# Reading substitutions at an antibody interface with YgiN

Target, quinol monooxygenase YgiN from Paenibacillus: MIIIHAELVIDSAHREAFLEKARATVEATLREEGNLGYKLYEDADRPNTFLFVEKWASKEAIDLHGKSEYFTSFFAAASGWLQAPFKPEIFVVQAPAQ

Starting antibody Fv: VH: EVQLVQSGAEVKKPGASVKVSCKASGYNFARKWMYWVRQAPGQGLEWIGEILPYDGKTNFNEKFKSRATLTVDTSTSTAYLELSSLRSEDTAVYYCARPNGYAYWGQGTLVTVSS VL: DIQMTQSPSSLSASVGDRVTITCKASQNINSEFAWFQQKPGKAPKGLIRSADVLNSGVPSRFSGSGSGTDFTLTISSLQPEDFATYYCQQYRSMPYTFGQGTKVEIK

Backbone model:
């Protein structure tokens, strides 16, 4: 299993446009066979600092997601609104312990 | 292991309703769309609609929209298809399935509509 | 609705043969396309997603190709367990639609 933590610091002027596109991306991603989870969070102390927590079955699943029309469209828009460098963290993990 | 286990076969009269269940296990039920598909005897496959258990959002094939209802019970990880005003042409095997690529299907539920 | 047209409707082949099935969409679906196998009395089994991505556990003799409107399923060396009906499906536009099926029979 692969976990991705993708933090985005978004310009406050584009908050609502970002959230609209992000929600649509979440819904579409939840149809992908190799996706095991896809959630958007916001930092409680830092408005417009968002975190995607993503769970993937394989690297192939991540690569397919990255090529999807809805993701590439979303990321093209979001990258123009970034207020800090985009540096996602990627973890290769075993199944959760009980 | 991902499993989708459906309720047993049903026999109904025209005009009645049927409710088919699909119990999911082995994955995060709330965070994946569930498709419903049917197959009339000796025929091809027909997409009925989908539900996202997380928020209950649904989309339907317009052919079924007026008669089909999709619901979930997240506490039991169970999805439901209800089809009302049944006709003989609704006789089919009904399947639940995970979306895109359909790696995981329920075993199917035969619904027979006869007078 | 997007119509999916399979060819041929049936074929007869021998074990070891290379089998090709085609599917045409009535309009562009990019690569939002899948292939399924179904044996009598069984639920369908997903073989290929995204036009050319093999599902887990599916033998490497199966492959898919195409984009846009024209798609192909190839079985490089037919095995006894491959005699079944094969369906294509588009999932770009609702309602998601299936082809009418191709029955592969033993010669």
């Amino acid at each position: 299993m692969i976990i991705i933590h993708a933090e985005l610091v978004i310009d406050s002027a584009h908050r609502e446009a970002f959230l609209e596109k992000a929600r649509a991306t979440v819904e579409a991603t939840l149809r992908e066979e190799g996706n095991l989870g896809y959630k958007l969070y916001e930092d409680a102390d830092r408005p417009n600092t968002f975190l995607f927590v993503e769970k993937w079955a394989s690297k192939e699943a991540i690569d397919l997601h990255g090529k999807s029309e809805y993701f590439t469209s979303f990321f093209a828009a979001a990258s123009g609104w970034l207020q800090a460098p985009f540096k996602p963290e990627i973890f290769v993990v075993q199944a959760p312990a009980q | 292991e991902v499993q989708l286990v459906q309720s047993g076969a049903e026999v109904k009269k025209p005009g009645a309703s049927v409710k088919v269940s699909c119990k999911a296990s082995g994955y995060n039920f709330a965070r994946k769309w569930m498709y419903w598909v049917r197959q009339a005897p000796g025929q091809g496959l027909e997409w009925i609609g989908e539900i996202l258990p997380y928020d209950g959002k649904t989309n339907f094939n317009e052919k079924f929209k007026s008669r089909a209802t999709l619901t979930v019970d997240t506490s039991t990880s169970t999805a439901y298809l209800e089809l009302s005003s049944l006709r003989s042409e609704d006789t089919a095997v009904y399947y639940c399935a995970r979306p895109n690529g359909y790696a995981y299907w329920g075993q199917g539920t035969l619904v027979t509509v006869s007078s | 609705d997007i119509q999916m047209t399979q060819s041929p409707s049936s074929l007869s082949a021998s074990v070891g043969d290379r089998v090709t099935i085609t599917c045409k969409a009535s309009q562009n679906i990019n690569s939002e396309f899948a292939w399924f196998q179904q044996k009598p009395g069984k639920a369908p089994k997903g073989l290929i997603r995204s036009a050319d991505v093999l599902n887990s556990g599916v033998p490497s003799r199966f492959s898919g190709s195409g984009s846009g409107t024209d798609f192909t399923l190839t079985i490089s060396s037919l095995q006894p367990e491959d005699f079944a009906t094969y369906y294509c499906q588009q999932y770009r536009s609702m309602p998601y639609t299936f082809g009418q099926g191709t029955k592969v029979e033993i010669k």

The target site comprises helix residues V26, E27, L30, R31, E60, L64 and E69, strand residues G37 and K39, and loop residues E32, E33 and N35. HC and LC mark the antibody's heavy and light chains, each numbered sequentially; residues without either label belong to the target.

All structures and binding outcomes here are in silico predictions, not measurements. Each design is built from and compared with the current lead, initially the starting Fv.

## Design 1

HC R31K/Y104S with LC V53Q/Y96D is predicted to impair binding severely. In the lead, HC R31 rests against K39 and LC V53 against L64, while HC Y104 and LC Y96 graze E33 and R31, respectively. The variant has no reliable pose, so the loss cannot be traced to one substitution.

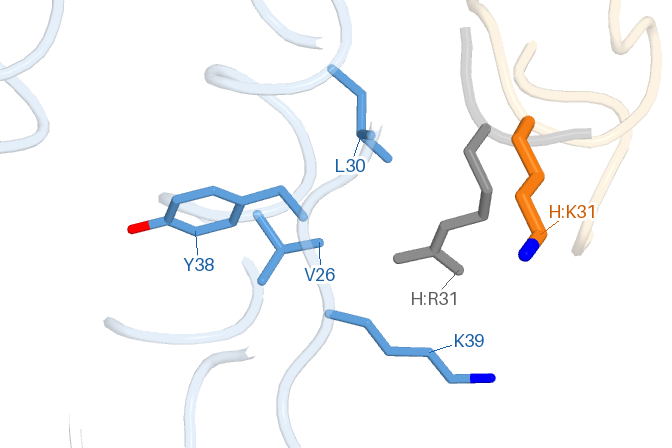
HC R31K near target V26, L30, Y38 and K39, with the old side chain gray, the new one orange and target residues blue. Dashes in these pictures mark polar contacts in a single prediction; a bond that most other predictions lack is treated as absent in the text.

## Design 2

If HC E50D is applied, binding is predicted to go down. HC E50, in CDR-H2, forms a salt bridge with R31. Aspartate keeps the charge but is one methylene shorter, so it may not reach, although the variant's pose is too uncertain to tell.

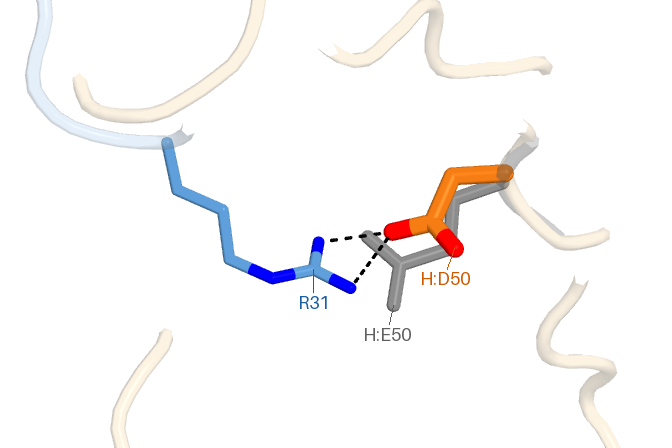
HC E50D beside target R31.

## Design 3

Computed for HC W33Y/L52W: much weaker binding. HC W33 hydrogen-bonds to the E27 backbone and lies against L30 and R31, and HC L52 also meets L30. No dependable pose emerges. Losing the indole or crowding L30 could each disturb this nonpolar patch.

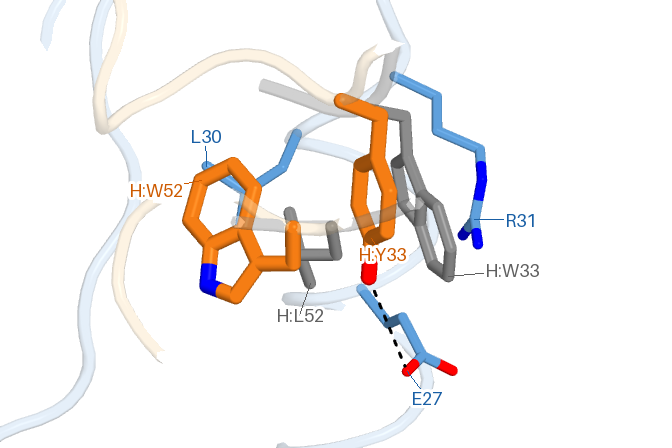
HC W33Y/L52W near target E27, L30 and R31.

## Design 4

HC G56V/N100Q: a better binder in the model. HC 56 makes no lasting target contact before or after. In CDR-H3, HC Q100 lies against R31 as the asparagine did, and its hydrogen bond to the R31 backbone now comes from its own backbone. The loop may sit more favorably, but neither substitution is tested alone. This becomes the current lead.

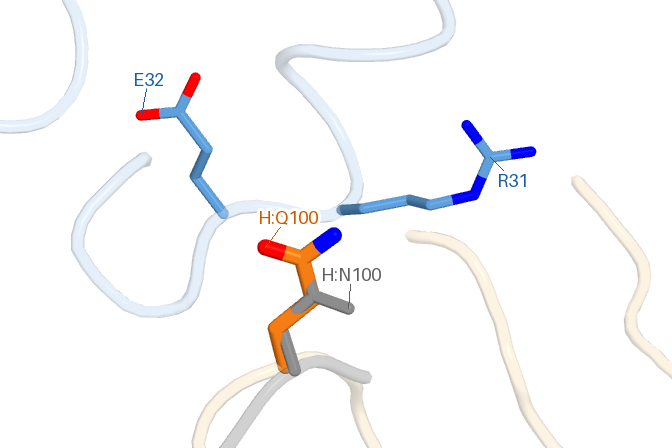
HC N100Q beside target R31 and E32.

## Design 5

HC L52F/N59D with LC E32M/R49K is expected to weaken binding sharply. In the lead, HC L52 contacts L30, HC N59 brushes R31, LC R49 leans on E33, and LC E32 has no stable partner. The variant cannot be placed reliably. A larger residue at HC 52 is again a suspect, though an unproven one.

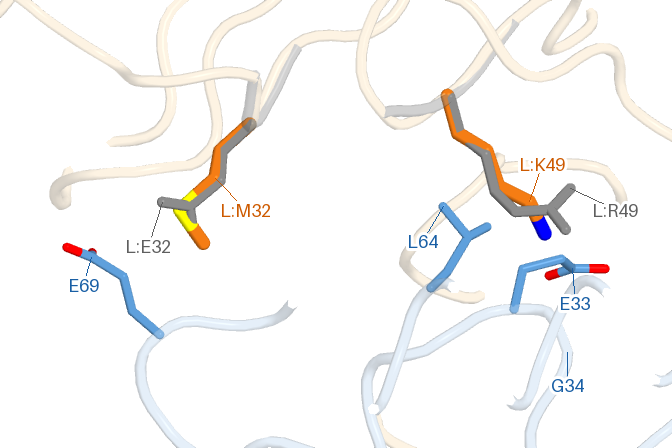
LC R49K/E32M, overlaid on the earlier design's pose, near target E33, G34, L64 and E69.

## Design 6

With HC P99G applied, predicted binding falls steeply. The CDR-H3 proline sits against R31, whereas glycine only skims R31 and E33. LC Y96 gains a hydrogen bond to R31, but in this background that apparently cannot offset the lost packing and, perhaps, a looser loop.

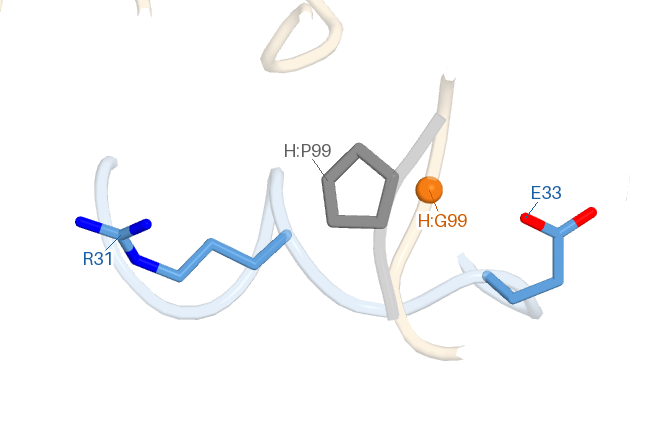
HC P99G near target R31 and E33.

## Design 7

Computed for HC Y35L: weaker binding. The tyrosine lightly touches R31, and leucine makes no lasting contact. So small a contact hardly explains the result; leucine may fit poorly among neighboring antibody residues.

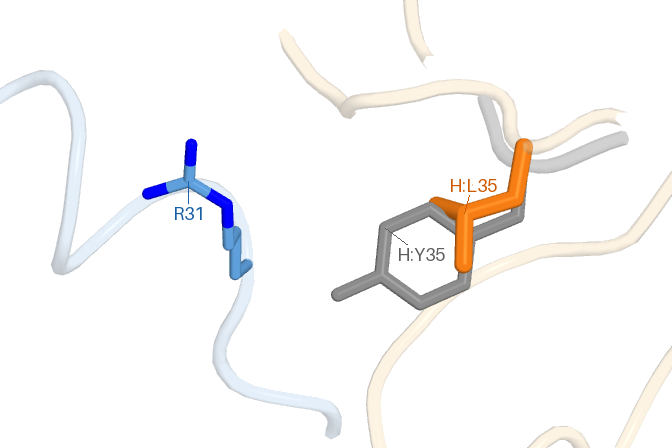
HC Y35L near target R31.

## Design 8

HC K32F/Y35L/Y104H with LC Y96W: a far worse binder by prediction, with no trustworthy pose. HC K32 hydrogen-bonds to the backbone of L30, E32 and N35, which a phenylalanine side chain cannot do. The three tyrosines only graze R31 or E33, but HC Y35L is already unfavorable alone, so the lysine's loss may be just part of the cause.

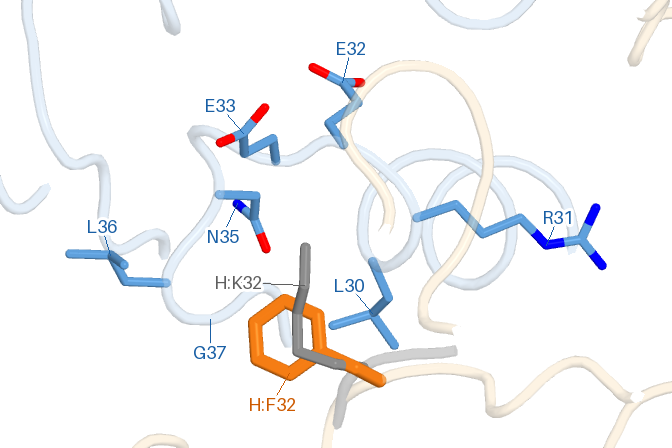
HC K32F near target L30, R31, E32, E33 and N35.

## Design 9

HC D55K is predicted to improve binding. The CDR-H2 aspartate sits close to E27, pairing two negative charges. Lysine instead lies along E27 and forms a salt bridge with it, likely turning repulsion into attraction. LC S50 also comes into contact with L64. This design becomes the current lead.

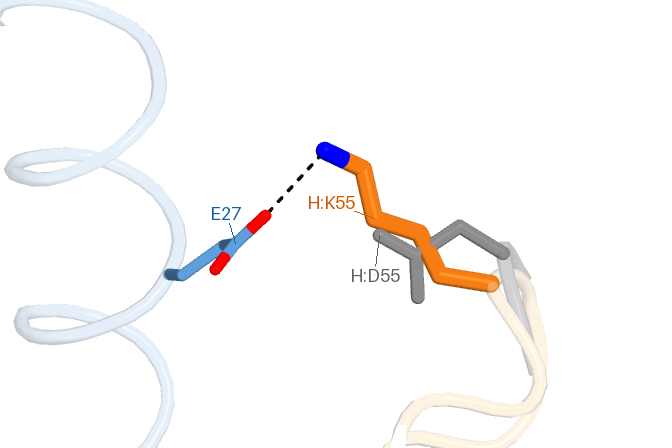
HC D55K beside target E27.

## Design 10

If HC K32L/Y35Q/Q100Y and LC S50Y are applied, binding is expected to drop sharply. In the lead, HC K32 bonds to the L30 and E32 backbone, HC Y35 and HC Q100 touch R31, and LC S50 meets L64. The new pose is unresolved. Leucine lacks lysine's hydrogen-bond donor, and the new tyrosines may crowd the interface.

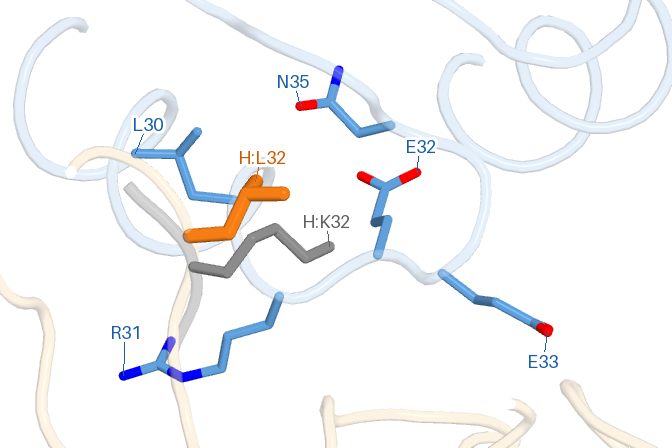
HC K32L near target L30, R31, E32, E33 and N35.

## Design 11

Computed for HC R31E/P99G: weaker binding. Glutamate replaces a positive charge beside K39 with a salt bridge, but gives up the arginine's contact with L30 and its hydrogen bond to the Y38 backbone. HC G99 again only skims R31 and E33, and LC S50 leaves L64. Given design 6, the glycine is the likelier cause.

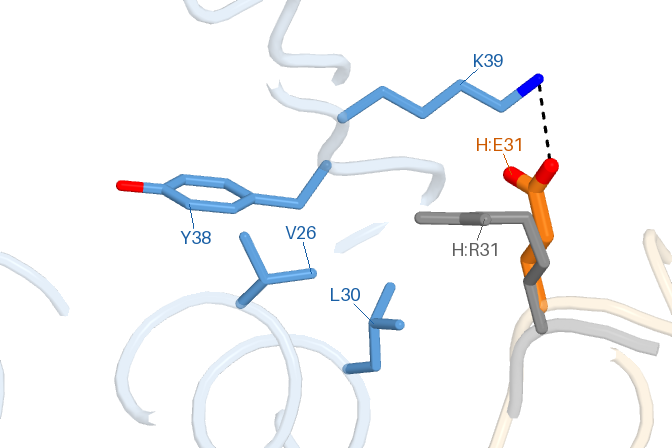
HC R31E near target V26, L30, Y38 and K39.

## Design 12

HC R31E alone: essentially no change in predicted binding. The salt bridge with K39 forms again, and the L30 and Y38 contacts disappear. Better charge pairing seems to cancel against lost contacts, which supports attributing the previous decline to HC P99G. The current lead keeps its arginine.

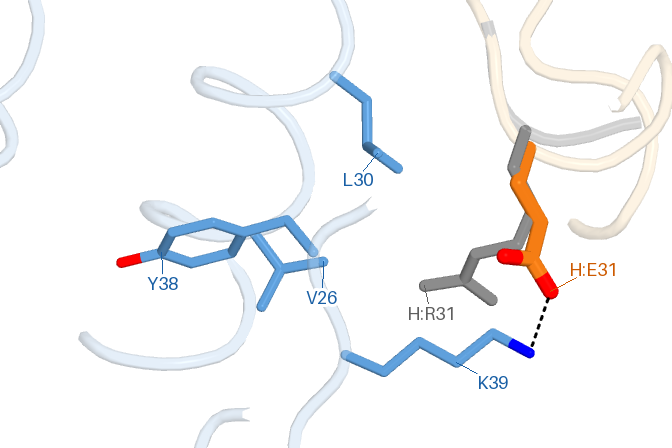
HC R31E as a single substitution, near target V26, L30, Y38 and K39.

## Design 13

HC R31E/Y35S/P99G/Y102F is expected to strengthen binding. HC E31 pairs with K39, HC G99 barely reaches R31, and neither HC S35 nor HC F102 holds a target contact. Elsewhere, HC A103 and HC Y104 settle against E33, while HC K55 loses its packing on E27 but keeps the salt bridge.

Only HC Y35S/Y102F separates this from design 11, so one or both change how the other substitutions fare. Extra room at HC 35 might let a flexible CDR-H3 shift toward E33. All four carry forward in the new lead.

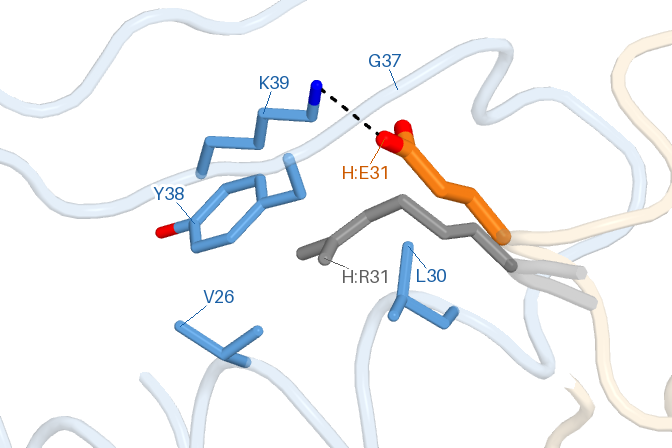
HC R31E in the combined design, near target V26, L30, G37, Y38 and K39.

## Design 14

Applying HC E31R/G99Q/Q100R with LC V53Y is predicted to lower binding greatly. HC R31 regains L30 but faces K39 with a like charge. HC R100 still lies against R31, now with a like charge and without the backbone hydrogen bond. HC Q99 adds packing on R31, HC L52 reaches E27, and LC Y53 keeps valine's contacts with E60 and L64. Repulsion plausibly outweighs the added packing.

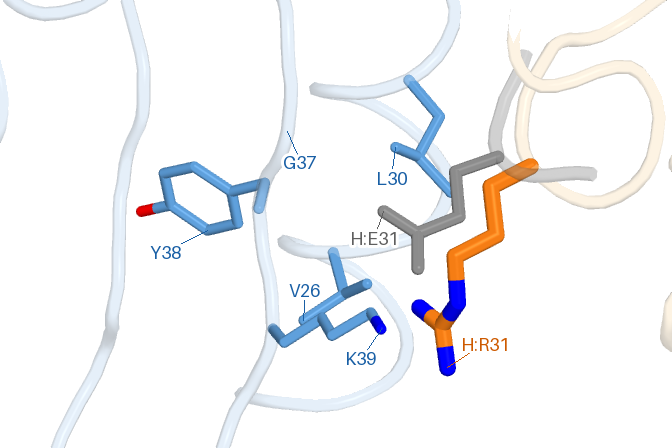
HC E31R near target V26, L30, G37, Y38 and K39.

## Design 15

Computed for HC K55R/G99A: weaker binding. Arginine preserves the salt bridge with E27 but brings its charge close to R23. Alanine only brushes R31 and E33, and may restrict the loop relative to glycine. Either could account for the loss.

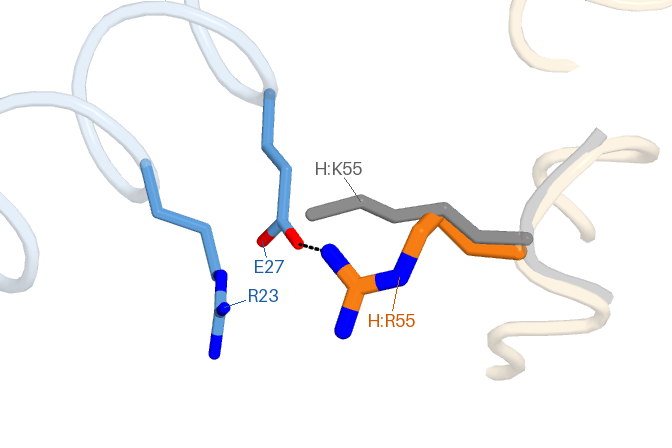
HC K55R near target R23 and E27.

## Design 16

HC E31D/K32R with LC S50D/V53T: a much worse binder in the model. HC D31 keeps the K39 salt bridge but loses the packing there. HC R32 retains the backbone hydrogen bonds and adds a salt bridge with E33, and HC K55 again lies along E27. LC T53 lets go of E60 and L64, while LC D50 puts a charge against nonpolar L64. These losses may dominate; an extra salt bridge guarantees nothing.

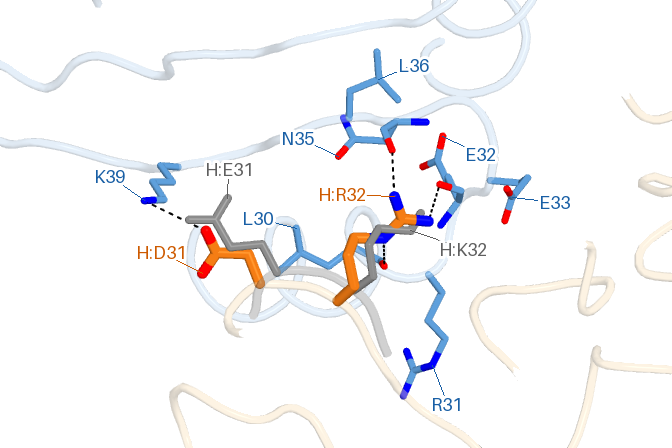
HC K32R/E31D near target L30, R31, E32, E33, N35 and K39.

## Design 17

HC N28T/W33L/K57R with LC S50F is predicted to impair binding badly, and no reliable pose is found. In the lead, HC N28 has no stable partner, HC K57 pairs with E27, and LC S50 touches L64. Leucine at HC 33 lacks tryptophan's broad ring and its donor for the E27 backbone, making it a plausible but unisolated cause.

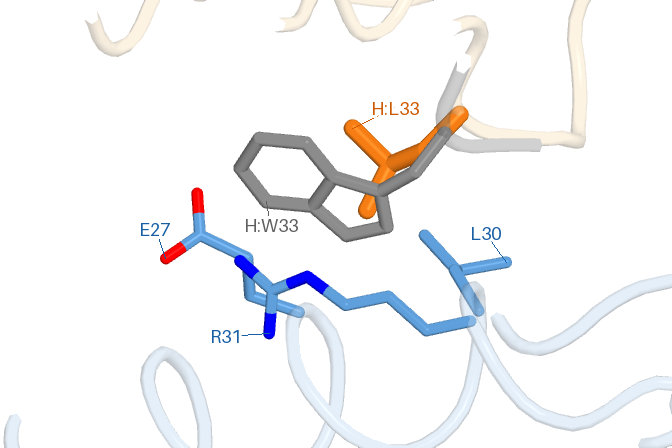
HC W33L near target E27, L30 and R31.

## Design 18

If LC R49S is applied, predicted binding goes down. This framework arginine rests against E33, while serine makes no lasting contact. Its length, and perhaps its positive charge beside an acidic loop, appear to matter.

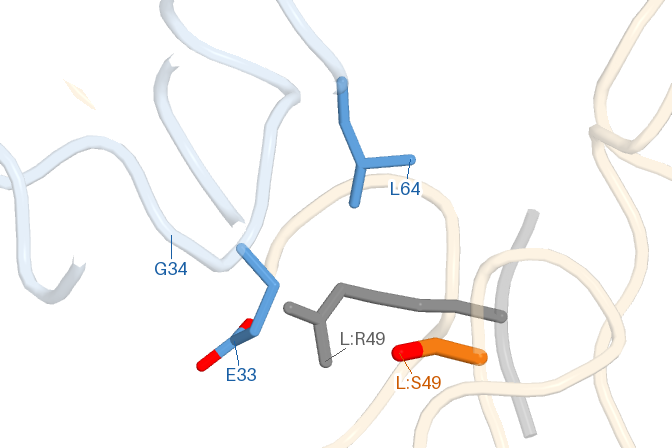
LC R49S near target E33, G34 and L64.

## The final lead

Design 13 is the best overall, with a confidently modelled interface and far better predicted binding than the start. It carries HC R31E/Y35S/D55K/G56V/P99G/N100Q/Y102F and an unchanged LC.

Final sequence: VH: EVQLVQSGAEVKKPGASVKVSCKASGYNFAEKWMSWVRQAPGQGLEWIGEILPYKVKTNFNEKFKSRATLTVDTSTSTAYLELSSLRSEDTAVYYCARGQGFAYWGQGTLVTVSS VL: DIQMTQSPSSLSASVGDRVTITCKASQNINSEFAWFQQKPGKAPKGLIRSADVLNSGVPSRFSGSGSGTDFTLTISSLQPEDFATYYCQQYRSMPYTFGQGTKVEIK

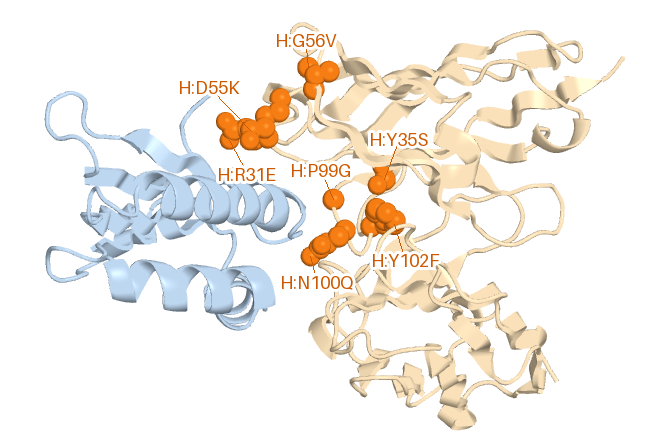
The final complex, with the target pale blue, the antibody pale orange and side chains that differ from the start as orange spheres.

## What this target wants

The predictions favor complementary charges with enough reach: lysines at HC 55 and HC 57 for E27, glutamate at HC 50 for R31, and arginine at LC 49 beside E33. Single substitutions support HC K55, HC E50 and LC R49 directly. HC R98 and LC R92 pair with E33 and E69 but go untested, and HC E31 pairs with K39 without a gain on its own.

The modelled interface also rests on HC K32 as a donor to the target backbone, HC W33 and HC L52 against L30, HC Q100 against R31, and LC S50 and LC V53 against L64. Here the evidence comes from combined substitutions. Glycine at HC 99 is favored only alongside HC S35 and HC F102, where HC A103 and HC Y104 meet E33.

The predictions argue against an acid facing E27, a shorter side chain at HC 50 or LC 49, and leucine at HC 35. More tentatively, they disfavor positive charges near R23 or R31, nonpolar residues at HC 32, added bulk at HC 52, and replacing HC W33.